Researcher: A loop arginine on the target, a TfoX/Sxy family protein from Microbulbifer, touches both chains of this antibody Fv.

The target sequence is MSSEEELLSRVRKAFSQVPNVTERRMFGSMGFLVNGNLCIGCRPERIMCRIDPELHDKAIAQNGCRTVVMRGHEYRGWVYVDADSVRTQHSLKRWIDQALSYVESLPPKER

The starting design is VH: EVQLVESGGGLVQPGGSLRLSCAASGFTISDVIMSWVRQAPGKGLEWVASISLYLDVTDYADSVKGRFTISADTSKNTAYLQMNSLRAEDTAVYYCARETYGRSALDLWGQGTLVTVSS VL: DIQMTQSPSSLSASVGDRVTITCRASQDVRYYLAWYQQKPGKAPKLLIYSVTTLQSGVPSRFSGSGSGTDFTLTISSLQPEDFATYYCQQSKSRTLTFGQGTKVEIK

Here is the predicted structure of the unmutated complex.
């Protein structure tokens, strides 16, 4: 089983009891959308978490967590967490739950 | 076959509105960043707008900010450019183009649709 | 916005010639630099991304070099199908910008 399949399988397991989740390919990742809002993006080497922007600085102070950067722009409220930092299901679920807490507060999106 | 097809161009008066469509086939638009790039007659390329469904982000060139809106409908696999308050200088061929993850470049373009803004 | 300046604006060359086109950015764009080819009446086509990486299907006679603010596109042996306009483009910032273009004409 490849590293992508292992991490993806673990993310799926963490979402198994969450209502209104859909999976969709999103910019090279497998996206987990909650009520139509992207919550987690999964690749073999890391997950991307959408978190409360007010908690961003606290999140990136943790080892293996860094700001998402695209086209040289930092995206506050979006972090990458390295796969090596979420080796246990417990540690993975803590990050996913933080993202869920924020994303569930957002207005639902259609499709 | 992987392609992008623009439609919706035409002749419009200054101050008018027009909506362009970019239908994607052979890939899903949620997996890329979609962009509009325009080219005025005899001129170079000018980026207009981009949408990333991945980060829920839209970006606009200063020349169109507040007048143009980029959007997407994943169920139709189509991106749109709503153009309001059109000016003569908006006259151009409008291309849609995609950026695939890892390229940081526009790796697929449509053939373009002409927008003419004239009295 | 980051301004991209190409040199020359146009050039004339013969089949078989080595052609170089330069592109200068008004600020450091690191490796976020791409080259496109456009023929009359056609959409642009990606040639090179990340300064040096050839897009799939692009002939090996095309190459890119440079870093930071100064970049070069080279065609090692010009072919009849290479007569076109070439554009550089930065994607370092959220606002993409293109060079003004370099037209390569048959001598």
């Amino acid at each position: 089983m490849s590293s992508e399949e292992e991490l993806l399988s673990r993310v799926r397991k963490a979402f198994s009891q969450v209502p209104n989740v859909t999976e969709r390919r999103m910019f090279g990742s497998m996206g987990f959308l909650v009520n139509g809002n992207l919550c987690i993006g999964c690749r073999p080497e890391r997950i991307m978490c959408r978190i409360d922007p007010e908690l961003h600085d606290k999140a990136i102070a943790q080892n293996g967590c860094r700001t998402v950067v695209m086209r040289g722009h930092e995206y506050r409220g979006w972090v990458y967490v390295d796969a090596d930092s979420v080796r246990t299901q417990h540690s993975l679920k803590r990050w996913i739950d933080q993202a869920l807490s924020y994303v569930e507060s957002l207005p639902p999106k259609e499709r | 076959e992987v392609q992008l097809v623009e439609s919706g161009g035409g002749l419009v008066q200054p101050g008018g509105s027009l909506r362009l469509s970019c239908a994607a086939s052979g890939f899903t638009i949620s997996d890329v960043i979609m962009s509009w790039v325009r080219q005025a007659p005899g001129k170079g390329l000018e980026w207009v707008a981009s949408i990333s469904l991945y980060l829920d982000v839209t970006d606009y060139a200063d020349s169109v900010k507040g007048r143009f809106t980029i959007s997407a409908d994943t169920s139709k696999n189509t991106a749109y450019l709503q153009m309001n308050s059109l000016r003569a200088e908006d006259t151009a061929v409008y291309y849609c183009a995609r950026e695939t993850y890892g390229r940081s470049a526009l790796d697929l373009w449509g053939q373009g649709t002409l927008v003419t803004v004239s009295s | 916005d980051i301004q991209m300046t190409q040199s020359p604006s146009s050039l004339s060359a013969s089949v078989g010639d080595r052609v170089t086109i330069t592109c200068r950015a008004s600020q450091d764009v690191r490796y976020y630099l791409a080259w496109y080819q456009q023929k009359p009446g056609k959409a642009p086509k990606l040639l090179i991304y990340s300064v040096t990486t050839l897009q799939s299907g692009v002939p090996s006679r095309f190459s890119g070099s440079g870093s930071g603010t100064d970049f070069t596109l080279t065609i090692s042996s010009l072919q009849p199908e290479d007569f076109a306009t070439y554009y550089c483009q930065q994607s370092k910032s959220r606002t993409l910008t293109f060079g003004q273009g370099t037209k390569v004409e048959i001598k």

How should I read the positions and results?

Modeller: HC and LC mark the antibody's heavy and light chains, each numbered sequentially, and unmarked residues are the target's. Every structure and outcome here is a computed prediction, with no experiment behind it. Each trial modifies, and is compared with, the best design so far.

Researcher: The first trial is LC S93G, in CDR-L3, where the serine only grazes that arginine, Arg71.

Modeller: Predicted affinity is higher, so the substitution stays. LC Gly93 hydrogen-bonds to Arg71 through its backbone, and LC Tyr32 and LC Ser91 also engage it. Glycine's flexibility probably lets the loop settle around the arginine.

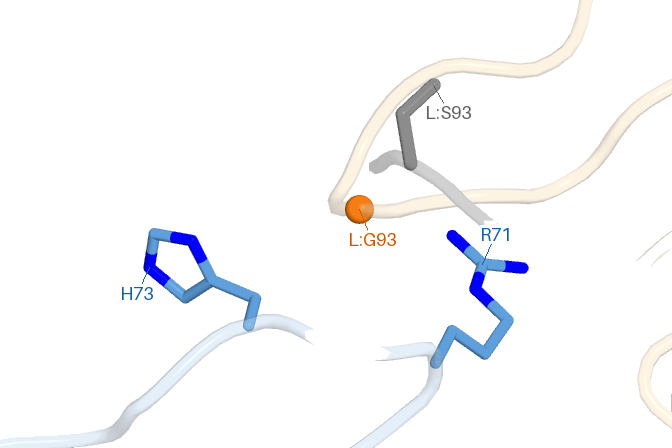
LC S93G beside Arg71 and His73, with the old side chain gray, the new one orange and target residues blue. Throughout, dashed lines are the polar contacts of just the one model drawn; the text follows the consensus of the predictions, so the two can differ.

Researcher: Next door, LC Arg94 rests against His73 and Tyr75. What does LC R94L do?

Modeller: The modelled interaction gets much weaker. Leucine keeps Tyr75 but loses His73, and distant CDR-H1 contacts with Arg24, Arg25 and Met26 go too. Arginine's reach may be needed to span both rings.

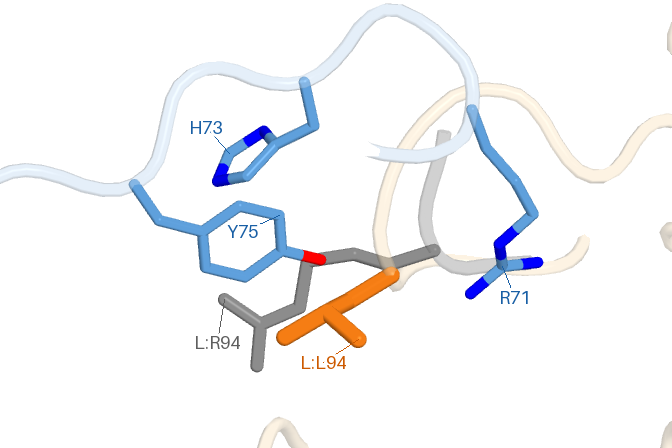
LC R94L with Arg71, His73 and Tyr75.

Researcher: In CDR-H3, HC Ser104 lies against Arg71. How does HC S104K fare?

Modeller: It is disfavored by the calculation. The lysine finds no stable contact, and HC Tyr101 leaves Gly28. A long, positive side chain is probably a poor neighbour for an arginine.

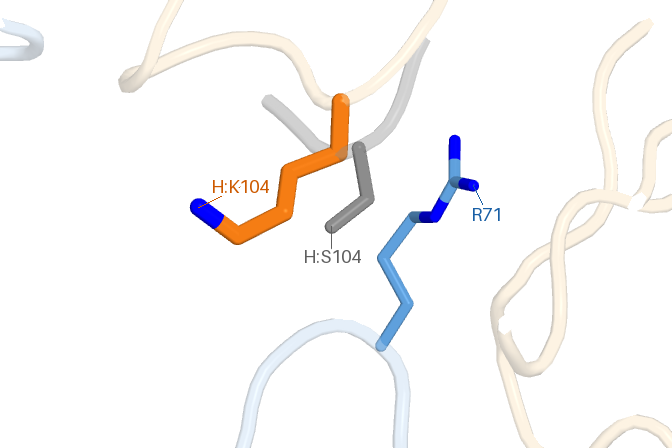
HC S104K with Arg71.

Researcher: And HC V32F, in CDR-H1, where the valine just brushes Phe27?

Modeller: That is predicted to weaken binding greatly. The ring makes no lasting target contact. HC Tyr101 gains Met70, but HC Ser30 and HC Asp31 lose contacts along Arg24, Arg25 and Phe27, suggesting that the bulk distorts their loop.

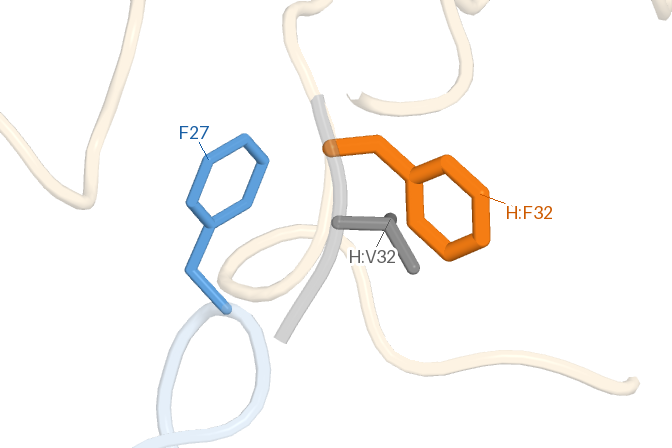
HC V32F with Phe27.

Researcher: HC V32T+L55F changes that valine along with a CDR-H2 leucine nestled among Met48, Met70, Tyr75 and Trp78.

Modeller: Predicted affinity is far lower. HC Phe55 trades Met48 for Val68, HC Thr32 has no steady partner, and HC Ser30 slips off Arg24, Arg25 and Met26. Either substitution could be responsible.

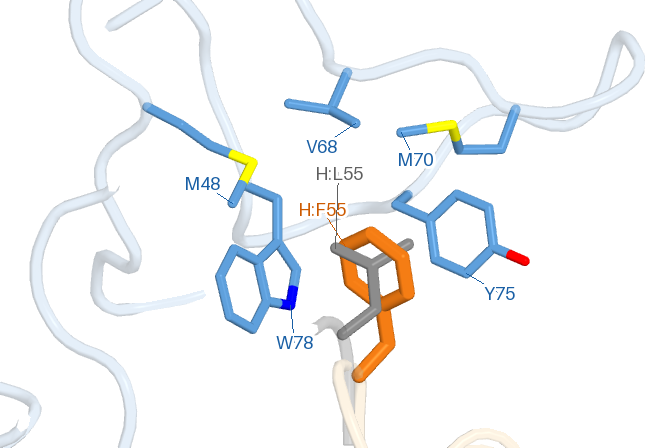
HC L55F with Met48, Val68, Met70, Tyr75 and Trp78.

Researcher: LC Tyr32, in CDR-L1, touches Arg71 and Gly72 and hydrogen-bonds to the Gly72 backbone. What about LC Y32Q?

Modeller: The calculation strongly disfavors it. Glutamine still touches Arg71 but loses Gly72, and heavy-chain contacts rearrange. A rigid ring with a hydroxyl at its tip probably holds this target loop better than a flexible amide.

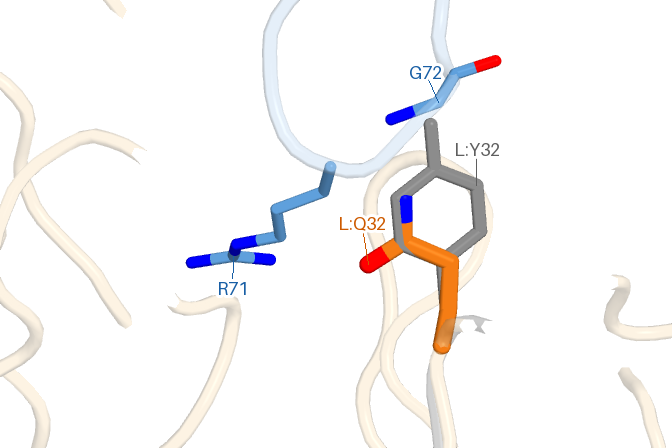
LC Y32Q with Arg71 and Gly72, the old binder laid onto the new pose.

Researcher: Next is HC S30A+LC T95E. The serine touches Arg24 and Met26 and hydrogen-bonds to the Arg25 and Phe27 backbones, while the threonine skims Arg71.

Modeller: The modelled interaction gets far weaker. HC Ala30 merely grazes Phe27, and LC Glu95 finds no regular partner. Losing the serine's hold is a plausible cause, but the two effects cannot be separated.

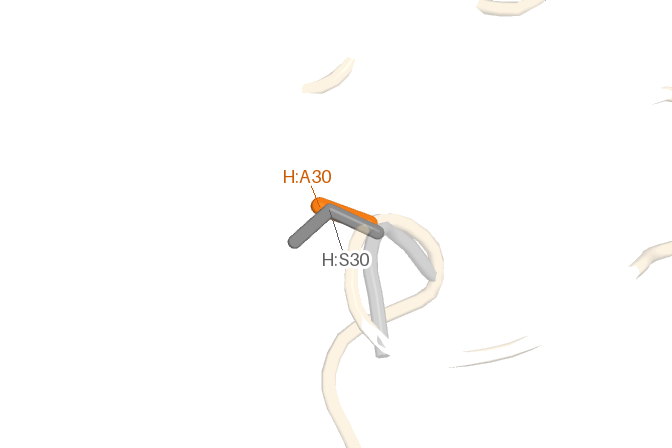
HC S30A, the old binder laid onto the new pose, with no target residue close enough to draw.

Researcher: Back at HC Ser104, against Arg71, what happens with HC S104G?

Modeller: Predicted affinity is lower. Glycine hardly reaches Arg71, and CDR-H1 loses hydrogen bonds to Phe27 and Gly28. A small side chain seems to give support that glycine cannot.

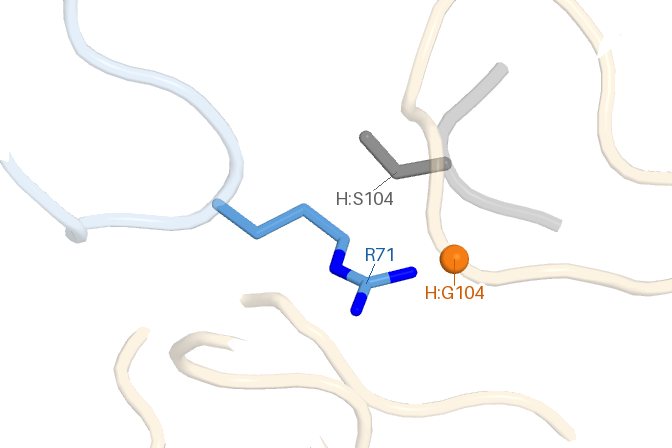
HC S104G with Arg71.

Researcher: What of HC D31E+L53A? The aspartate touches Arg25 and hydrogen-bonds to the Phe27 and Gly28 backbones, and the leucine lightly meets Met26 and Arg111.

Modeller: Together they are predicted to weaken binding sharply. HC Glu31 lies against Arg25 and Met26 without those hydrogen bonds, and HC Ala53 only brushes Met26. Glutamate may be too long for the backbone bonds, though the alanine could also contribute.

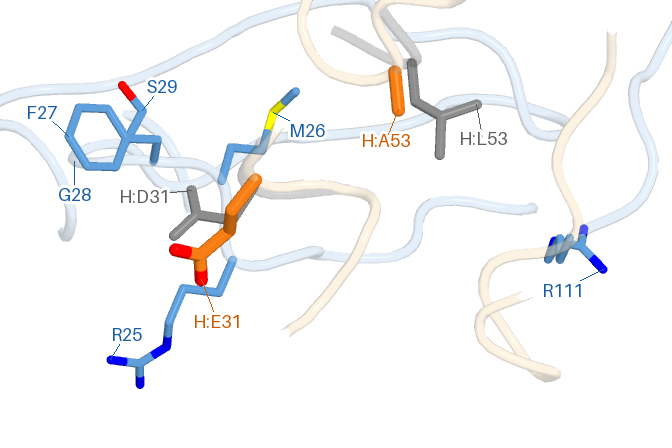
HC D31E+L53A with Arg25, Met26, Phe27, Gly28, Ser29 and Arg111.

Researcher: HC D56N+LC R94F changes an aspartate salt-bridged to Lys109 and Arg111, and the arginine on His73 and Tyr75.

Modeller: This pair is heavily disfavored by the calculation. No reliable pose emerges, so there are no new contacts to interpret. Both substitutions remove a charge, and either might matter.

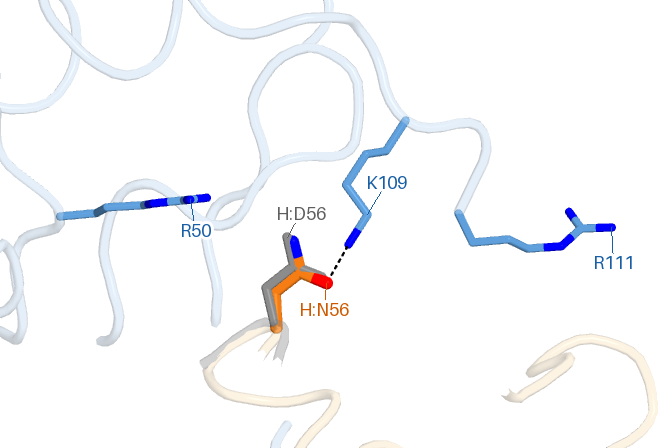
HC D56N with Arg50, Lys109 and Arg111.

Researcher: And HC L55N+Y101F? The leucine fills the patch of Met48, Met70, Tyr75 and Trp78, and the tyrosine contacts Phe27, Gly28 and Arg43.

Modeller: Predicted affinity is much lower, and the placement is too uncertain to describe. Polar asparagine probably suits that oily patch poorly, but the tyrosine's lost hydroxyl cannot be ruled out.

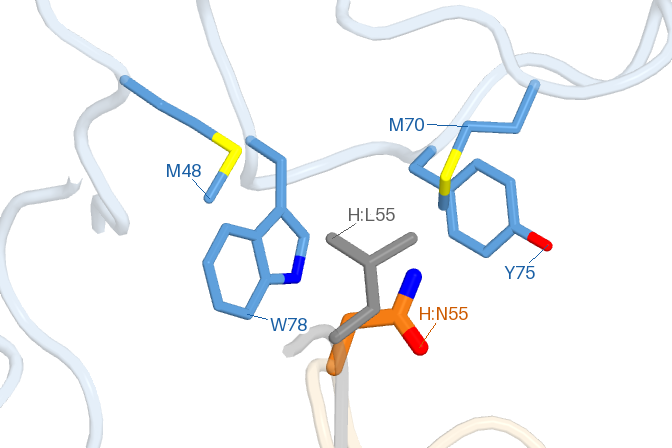
HC L55N with Met48, Met70, Tyr75 and Trp78.

Researcher: HC L55T changes that same leucine on its own.

Modeller: The modelled interaction gets weaker. Threonine keeps Met70 and Trp78 but misses Met48 and Tyr75. Being shorter and more polar, it likely leaves the patch underfilled. The best design so far still carries only LC S93G.

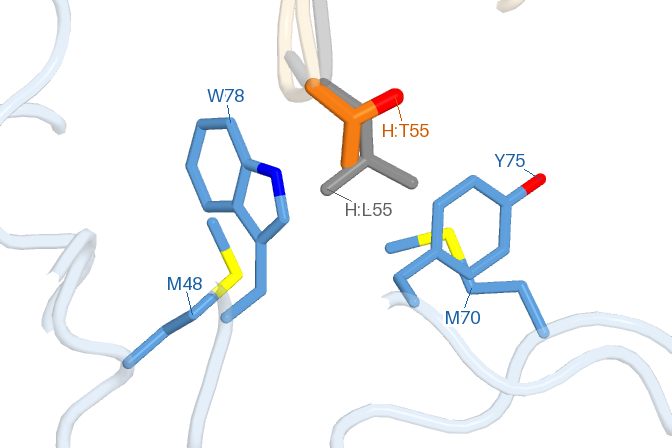
HC L55T with Met48, Met70, Tyr75 and Trp78.

Researcher: What does HC S30D do, where the serine lies along Arg24 to Phe27?

Modeller: It is predicted to strengthen binding and is carried forward. Aspartate stays against Arg24 and Met26 and, giving up the serine's hydrogen bonds, forms salt bridges with Arg24 and Arg111. HC Asp56 loses Arg111 in the process. An acid plausibly suits this basic corner, though charge need not be the whole explanation.

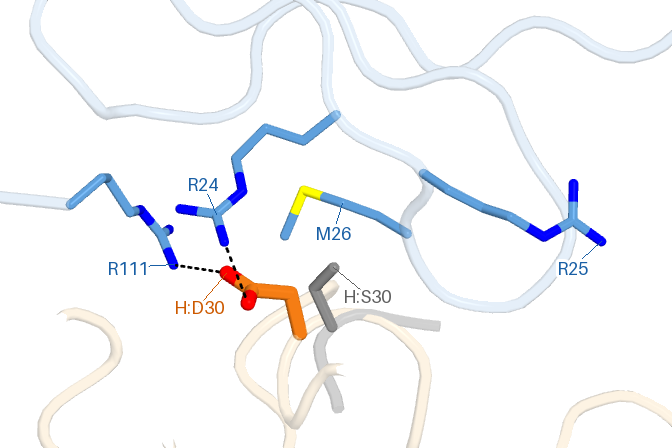
HC S30D with Arg24, Arg25, Met26 and Arg111.

Researcher: Then HC D30P replaces that salt-bridging aspartate.

Modeller: Predicted affinity is about the same, and the aspartate stays. Proline has no salt bridges, but keeps the packing on Arg24 and Met26 and restores the backbone bond to Phe27. That bond and a stiffer loop may compensate, so charge appears optional here.

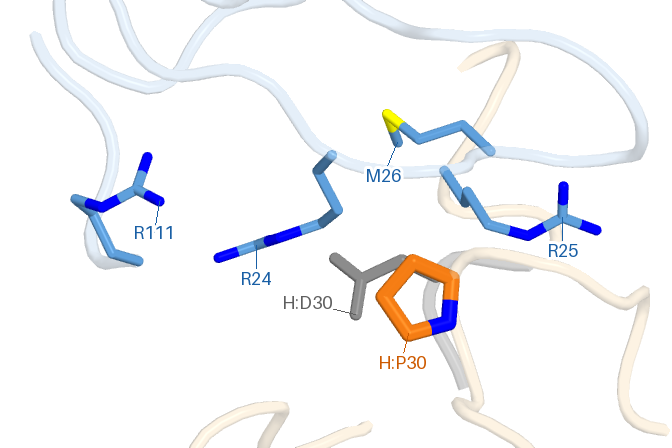
HC D30P with Arg24, Arg25, Met26 and Arg111.

Researcher: How about HC S104D, at the serine touching Arg71?

Modeller: The modelled interaction is essentially unchanged, so serine remains. Aspartate touches Arg71 without forming a salt bridge, and LC Tyr32 loses its bond to Gly72. Taken with lysine and glycine, this suggests the position needs a compact side chain and gains little from negative charge.

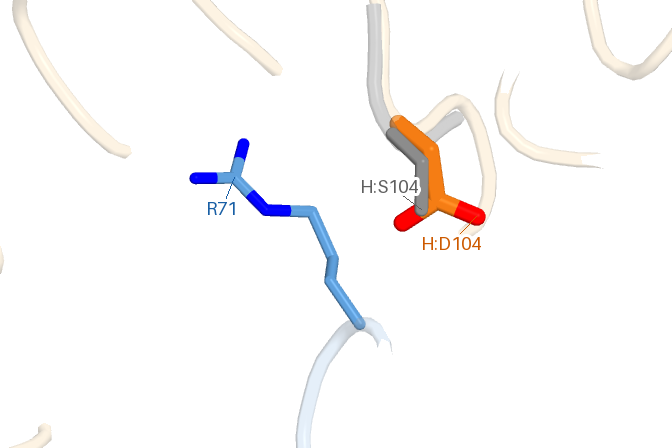
HC S104D with Arg71.

Researcher: HC Tyr54 spreads over Met26, Phe27, Leu38, Met48 and Met70 and hydrogen-bonds to Ser29. What follows from HC Y54H?

Modeller: The calculation rates it about level, and tyrosine is retained. Histidine keeps only Met26 and Phe27, and HC Leu55 loses Met70, while HC Asp30 gains a backbone bond to Phe27. The contacts do not explain why so much lost packing costs so little.

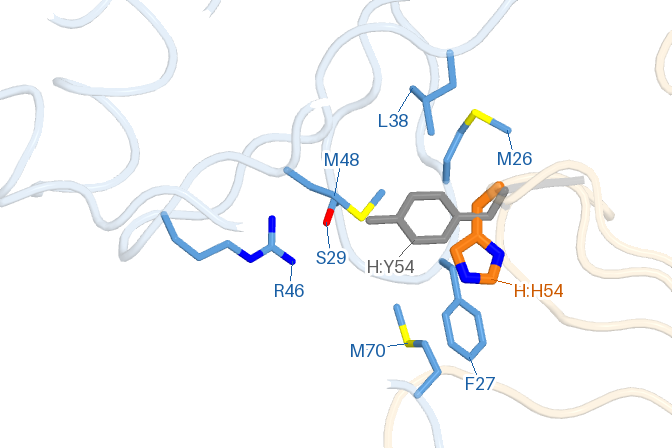
HC Y54H with Met26, Phe27, Ser29, Leu38, Arg46, Met48 and Met70.

Researcher: Now LC Y32E+S91D. Both old residues touch Arg71, with the tyrosine bonded to the Gly72 backbone and the serine's backbone bonded to Arg71.

Modeller: Predicted affinity falls steeply, and no dependable pose is found. HC Glu99 already pairs with Arg71, so further acids may repel one another, and the tyrosine ring is gone too. Neither substitution can be blamed alone.

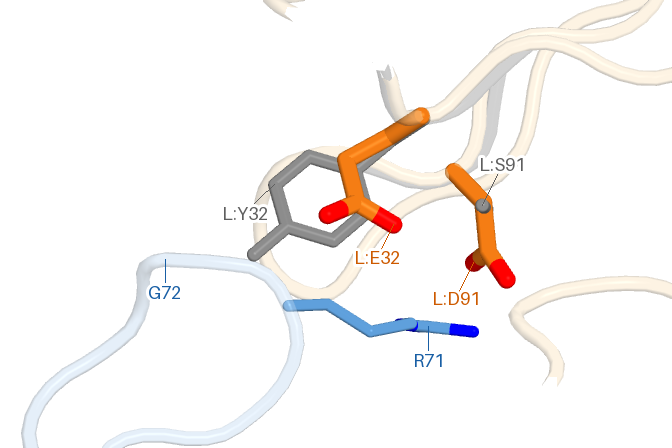
LC Y32E+S91D with Arg71 and Gly72, the variant laid onto the earlier design's pose.

Researcher: And HC S52F+Y101E? The CDR-H2 serine has no steady target contact, and the tyrosine lies against Phe27 and Gly28.

Modeller: The modelled interaction gets stronger, and both are kept. HC Phe52 packs against Phe27 and Met70, while HC Glu101 still touches Phe27 and forms a salt bridge with Arg43. HC Ile33 leaves Phe27, but HC Asp30 gains a backbone bond to it, as LC Arg94 does to Arg71. Added hydrophobic packing and charge pairing could each help, and their shares are unknown.

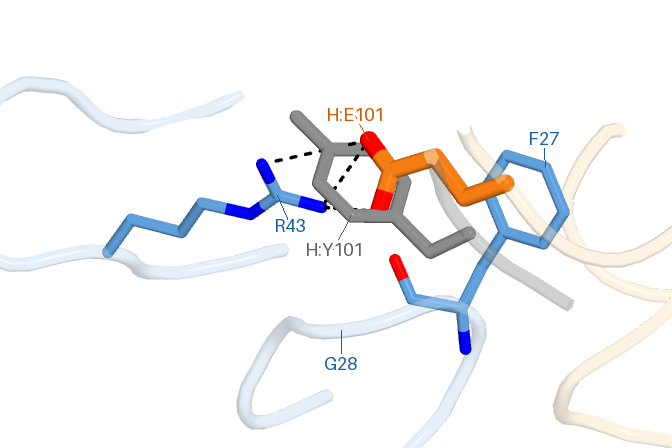
HC Y101E with Phe27, Gly28 and Arg43.

Researcher: Which design is best overall?

Modeller: The one carrying LC S93G and HC S30D+S52F+Y101E. Its predicted binding is far stronger than the starting design's, and its interface is modelled with confidence.

Its sequence is VH: EVQLVESGGGLVQPGGSLRLSCAASGFTIDDVIMSWVRQAPGKGLEWVASIFLYLDVTDYADSVKGRFTISADTSKNTAYLQMNSLRAEDTAVYYCARETEGRSALDLWGQGTLVTVSS VL: DIQMTQSPSSLSASVGDRVTITCRASQDVRYYLAWYQQKPGKAPKLLIYSVTTLQSGVPSRFSGSGSGTDFTLTISSLQPEDFATYYCQQSKGRTLTFGQGTKVEIK

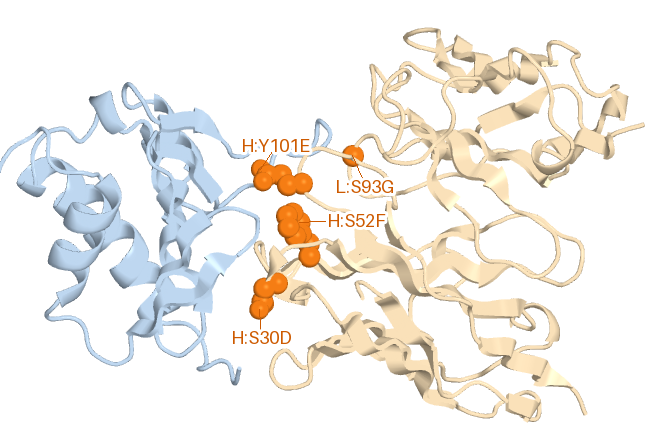
The final complex, target pale blue and binder pale orange, with side chains that differ from the start as orange spheres.

Researcher: So what does this target want from a binder?

Modeller: The predictions favor a close fit around Arg71: a salt bridge from HC Glu99, the ring of LC Tyr32, backbone bonds from LC Ser91 and LC Gly93, and a compact serine or aspartate at HC 104. Nearby, LC Arg94 covers His73 and Tyr75.

On the hydrophobic surface, they favor HC Leu55 among Met48, Met70, Tyr75 and Trp78, with tyrosine or histidine at HC 54 against Met26 and Phe27. HC Phe52, on Phe27 and Met70, is favored jointly with HC Glu101, which meets Arg43. Along the basic rim, aspartate or proline suits HC 30, HC Asp31 bonds to the Phe27 backbone, and HC Asp56 pairs with Arg50 and Lys109.

They disfavor a bulky ring at HC 32, lysine or glycine at HC 104, threonine at HC 55, glutamine at LC 32 and leucine at LC 94. Although the site is rich in arginine, the predictions favor acids only where they fit, and disfavor crowding them around Arg71 at the expense of LC Tyr32 and LC Ser91.